# Reading the interface between a minibinder and a bacterial lysozyme

The starting design is a 91-residue helical minibinder that rests its second and third helices against a bacterial lysozyme.

Target sequence: MNISANGIAFIKNEEQFRSKPYLDSVGVPTIGYGSTVYENGKDVTLKDAPITEKRATELLIHKLSTRYLPAVNKGLKVAVNQNQFDALASFIYNVGPGGTDSTLFKKINYGIKDRATIEYWFGVWCKGTVNCKKVVLPGLVARRKREANLFLK

Starting binder: SLERDIRRLQRKLARLMRKEMRAFERALRRQGRSLSEVLSREDRRAYEQMIEANAETIRRAMRRGASVKEGELNISFHVREARKWLYSKAQ

The binder's helix 2 lies along target Tyr120, Trp121 and Val124. Helix 3 gathers Glu70, Asn74, Phe77 and His78 around target Trp125, then extends to the target loop bearing Ser25. Every structure and binding effect here is computed, and none is measured. Each design modifies the reference, meaning the best design so far.

## The edges and the Trp125 patch

Q: Binder Arg60 grazes target Tyr120, Thr129 and Val130, and binder Tyr87 grazes target Ser25. What does R60E+Y87R do?

A: The pair is predicted to be tolerated, with no clear change, and the reference stays. Glu60 only brushes target Tyr120, while Arg87 lies against target Ser25 and hydrogen-bonds to its backbone. Such a peripheral bond may add little.

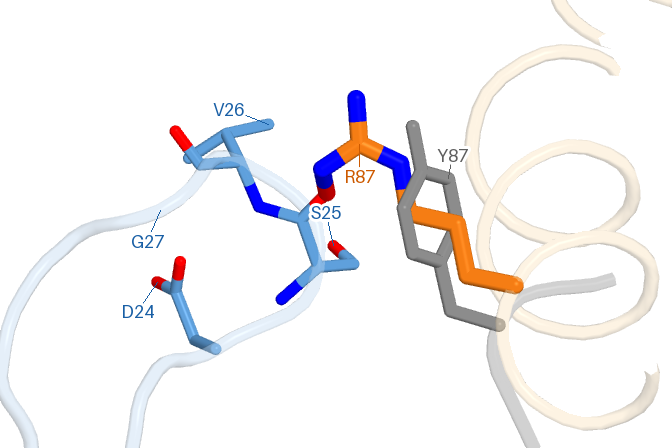
Y87R beside target Ser25 and Val26, with the old side chain gray, the new one orange and target residues blue. Throughout, dashed lines are the polar contacts of just the one model drawn; only those that persist from model to model count as bonds in the text.

Q: Binder Lys69 forms a salt bridge with target Asp101. Its neighbor Glu70 contacts target Ser102 and Trp125 and hydrogen-bonds to Thr103. How does K69Y+E70Q fare?

A: It is predicted to bind far more weakly and is dropped. No reliable pose emerges. Removing both charges probably disrupts this polar anchor, though their effects cannot be separated.

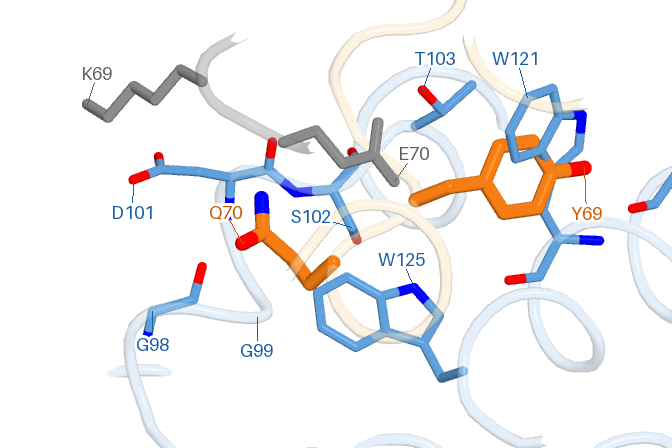
K69Y+E70Q laid onto the reference pose, near target Asp101, Ser102 and Thr103.

Q: Binder Arg64 lies against target Tyr120 and Trp121, and binder Arg83 against target Ser25 and Val26. What about R64W+R83Y?

A: This is computed to be strongly unfavorable and is set aside. The binder's placement becomes uncertain, perhaps because rigid rings cannot follow the paths of flexible arginines.

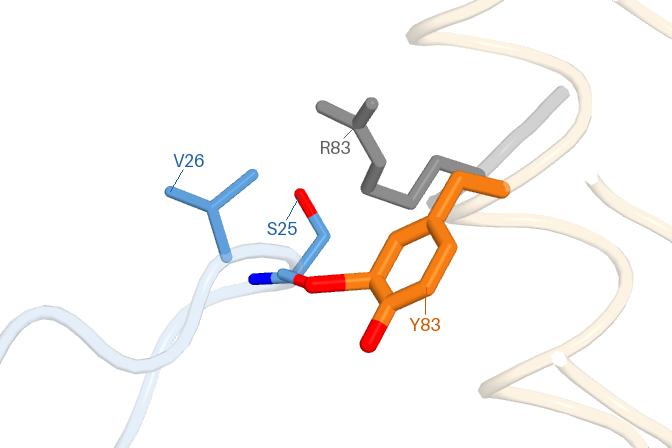
R83Y beside target Ser25 and Val26.

Q: Binder His78 rests on target Trp125. What happens with H78K?

A: It is predicted to be very damaging here, so histidine stays. Without a dependable pose, lost ring-to-ring packing is only a possible explanation.

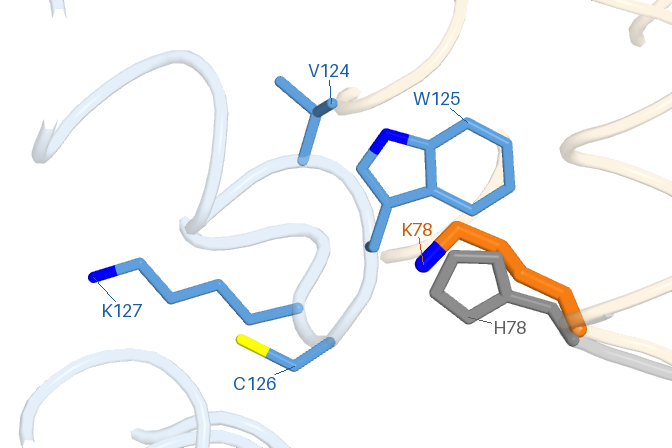
H78K laid onto the reference pose, near target Val124 through Lys127.

Q: Binder Leu16, in helix 1, has no lasting target contact, and Arg60 skims target Tyr120, Thr129 and Val130. What follows from L16D+R60T?

A: The design is predicted to bind far more tightly and becomes the reference. Thr60 and the backbone of binder Ala61 now hydrogen-bond to target Tyr120, and binder Arg83 bonds to the backbone of target Ser25. A short polar side chain may let helix 2 settle against the tyrosine, but Asp16 could also contribute.

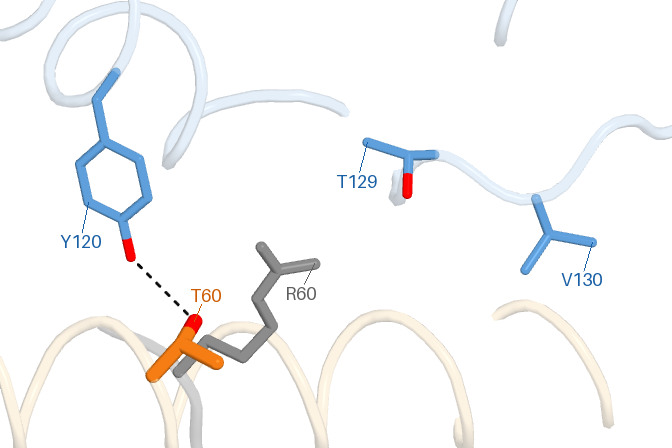
R60T beside target Tyr120, Thr129 and Val130.

## The target stretch from Val124 to Gly128

Q: In this reference, binder Glu56 has no steady partner, while His78 touches target Trp125, Cys126 and Lys127 and bonds to the Cys126 backbone. What does E56K+H78K do?

A: The result is expected to be a much weaker binder and is not kept. It has no trustworthy pose, plausibly because the histidine's contacts help hold this arrangement.

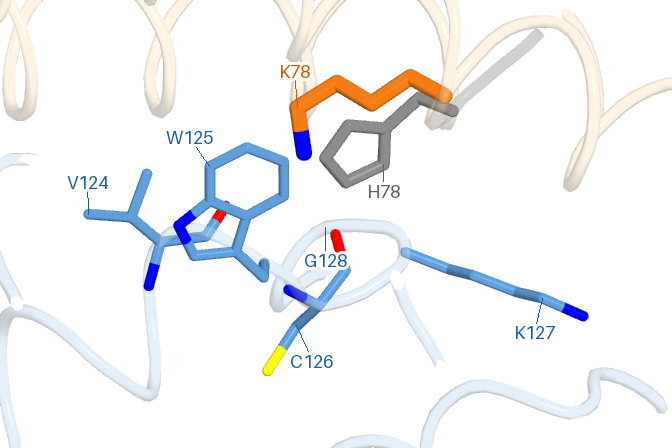
H78K overlaid on the reference pose, near target Val124 through Gly128.

Q: Binder Ala23, in helix 1, makes no regular target contact, and His78 sits as before. How does A23R+H78K fare?

A: It is computed to be highly unfavorable, and the reference holds. Placement is again uncertain, with suspicion falling on the shared lysine.

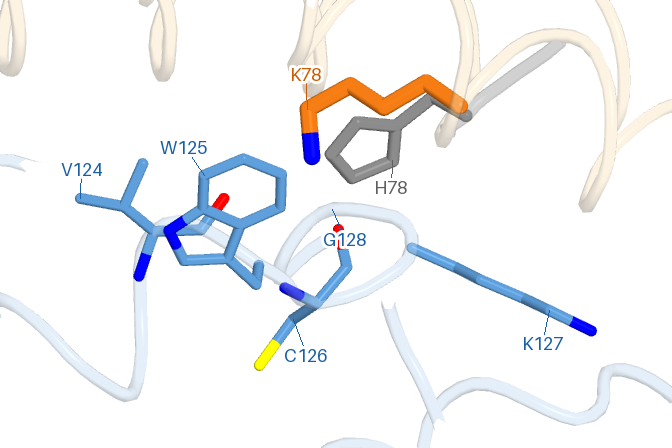
H78K superimposed on the reference pose, beside target Trp125, Cys126 and Lys127.

Q: Binder Thr57 touches target Val124. Binder Asn74 hydrogen-bonds to that valine's backbone and leans on target Trp125. What about T57I+N74I?

A: The pair is predicted to bind more weakly and is dropped. Both isoleucines contact target Val124, and Ile74 still meets Trp125, but its side chain cannot hydrogen-bond. That loss is the likely cost.

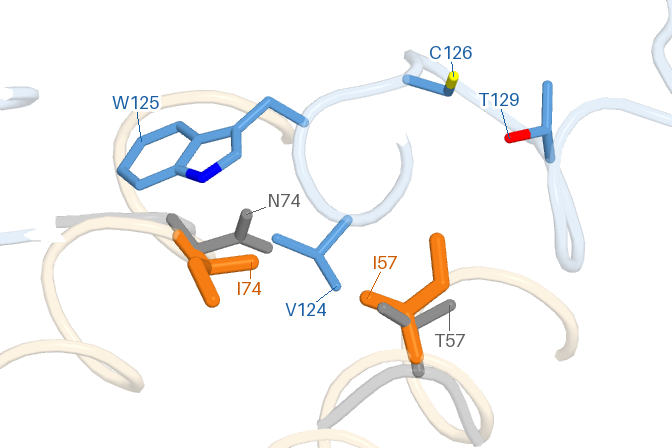
T57I+N74I beside target Val124 and Trp125.

Q: With binder His78 still against target Trp125, Cys126 and Lys127, what does H78K alone do to this reference?

A: It is predicted to be severely damaging and is discarded. No convincing pose appears, so the lysine alone could account for the setbacks of its pairings with E56K and A23R.

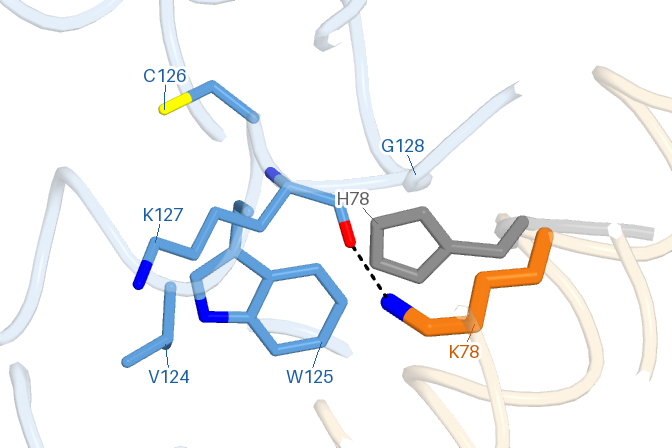
H78K with target Val124 through Gly128.

Q: Binder Gly71, in helix 3, has no persistent target contact. What comes of G71M?

A: It is predicted to be advantageous and joins the reference. Met71 only grazes target Val124, which explains little. Methionine may steady the helix better than flexible glycine, or fill space beside the interface.

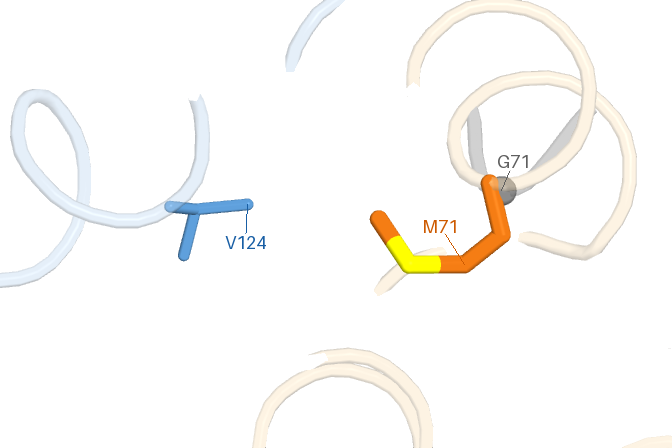
G71M beside target Val124.

Q: Binder Glu56 still lacks a steady partner, and His78 touches target Trp125 and Cys126, bonding to the latter's backbone. What does E56K+H78K do in this reference?

A: It is predicted to bind more tightly, and both substitutions are carried forward. Lys56 finds no steady partner. Lys78 bonds to the backbones of target Val124 and Lys127 and lies against Trp125 and Thr129. Binder Met50 and Asn54 pick up target Gly128, while contacts with target Val136 and Leu140 lapse.

Only Met71 distinguishes this design from the earlier E56K+H78K design. It may support a shifted fit in which lysine's amino group reaches the target backbone, although Lys56 may share the credit.

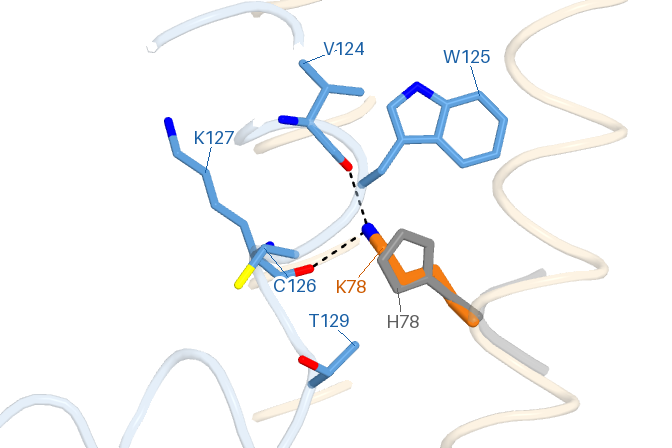
H78K among target Val124, Trp125, Lys127 and Thr129.

Q: Binder Met71 brushes target Val124. What is the effect of M71E?

A: It is computed to be strongly unfavorable, so methionine remains. Glu71 has no lasting target contact. Binder Met50 loses target Gly128, Lys69 loses its salt bridge, and Lys78 leaves target Trp125. A charge in a partly nonpolar setting may unsettle the wider fit.

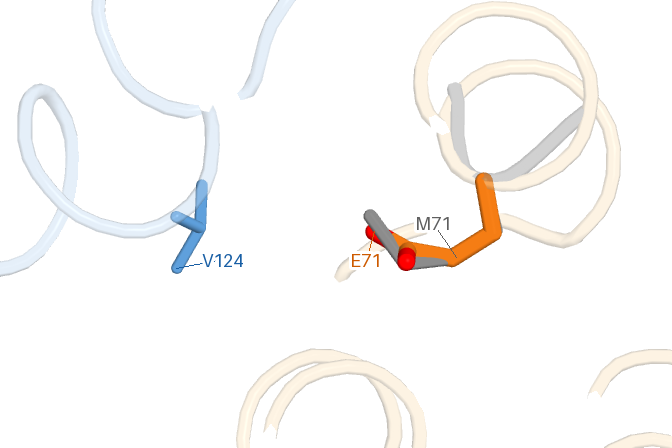
M71E beside target Val124.

## The aromatic face of the target

Q: Binder Asn74 bonds to the backbone of target Val124 and touches Trp125. How does N74L fare?

A: It is expected to be a weaker binder and is not adopted. Leu74 touches both residues without the bond. Binder Asn54 loses target Gly128, and binder Lys78 leaves target Trp125 while gaining a bond to the Cys126 backbone. As with isoleucine, nonpolar packing seems a poor replacement for asparagine's amide.

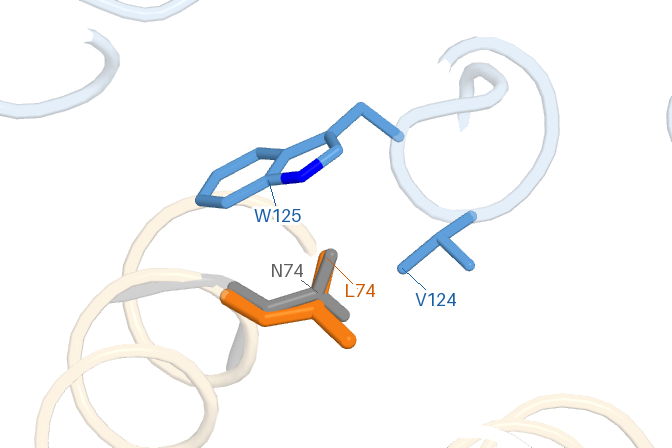
N74L beside target Val124 and Trp125.

Q: Binder Arg64 rests on target Tyr120 and Trp121, and binder Asn74 engages target Val124 and Trp125. What about R64H+N74L?

A: The pair is predicted to bind far more weakly, leaving the reference unchanged. Both new residues keep their predecessors' neighbors, but position 74 loses its hydrogen bond and Asn54 again leaves target Gly128. Binder Lys78 trades its backbone bond with target Val124 for one with Cys126, and binder Glu81 meets target Lys127. The drop exceeds that for N74L alone, suggesting that shorter histidine covers the rings less well than arginine.

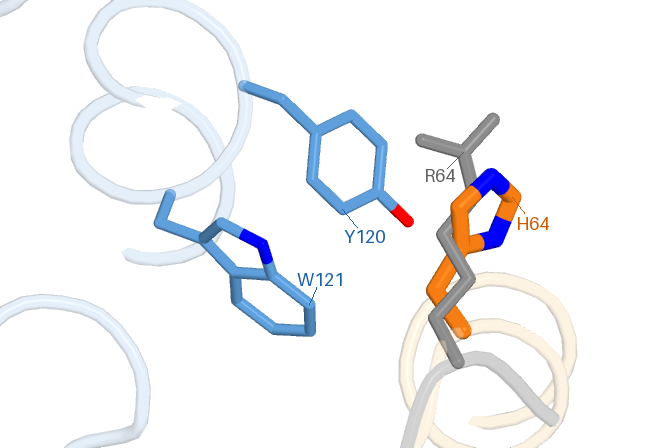
R64H beside target Tyr120 and Trp121.

Q: Binder Phe77 nestles against target Asn94, Val95 and Trp125, and binder Trp85 against target Val130. What does F77P+W85I do?

A: It is predicted to be very damaging and is dropped. The binder cannot be placed reliably. Proline probably distorts helix 3, and both substitutions remove aromatic surface.

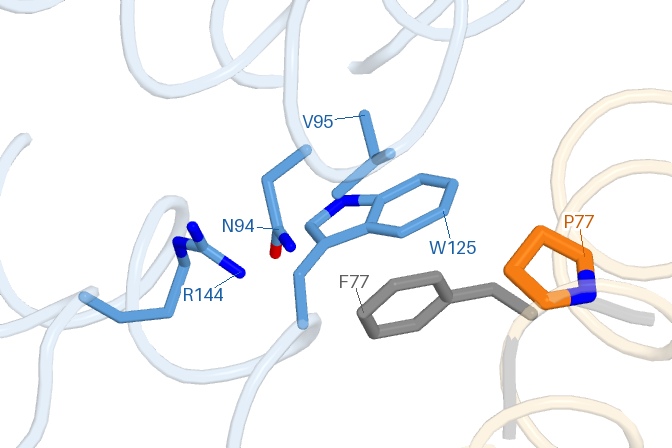
F77P laid onto the reference pose, near target Asn94, Val95 and Trp125.

## The whole interface

The best design carries L16D+E56K+R60T+G71M+H78K. It is predicted to bind far more tightly than the start, with a confidently modelled interface.

Final binder: SLERDIRRLQRKLARDMRKEMRAFERALRRQGRSLSEVLSREDRRAYEQMIEANAKTIRTAMRRGASVKEMELNISFKVREARKWLYSKAQ

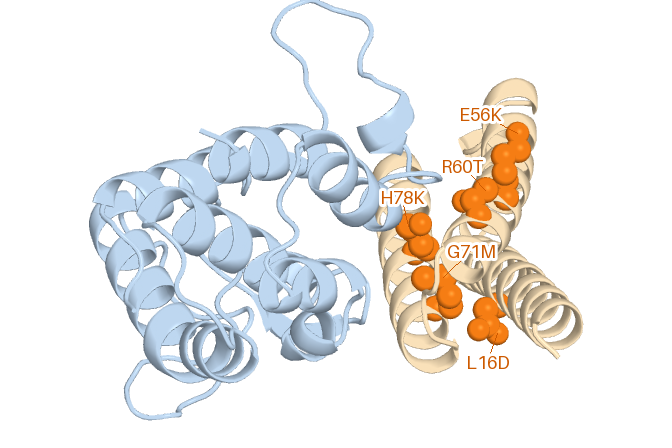
The final complex, with the target pale blue, the binder pale orange and the substituted side chains as orange spheres.

The predictions favor a binder that surrounds target Trp125 while hydrogen-bonding to the nearby backbone. On helix 3, that means an amide at 74, probably an aromatic ring at 77, and charged Lys69 and Glu70 facing target Asp101 and Thr103. Methionine is favored at 71, and lysine at 78 is favored only in the company of Met71 and Lys56. Without that methionine, histidine is preferred.

On helix 2, the predictions favor long Arg64 over target Tyr120 and Trp121, and small, polar Thr60, which is tested only alongside Asp16. They argue against nonpolar replacements at 74, glutamate at 71, neutralizing 69 and 70 together, aromatic rings at both 64 and 83, and probably proline within helix 3.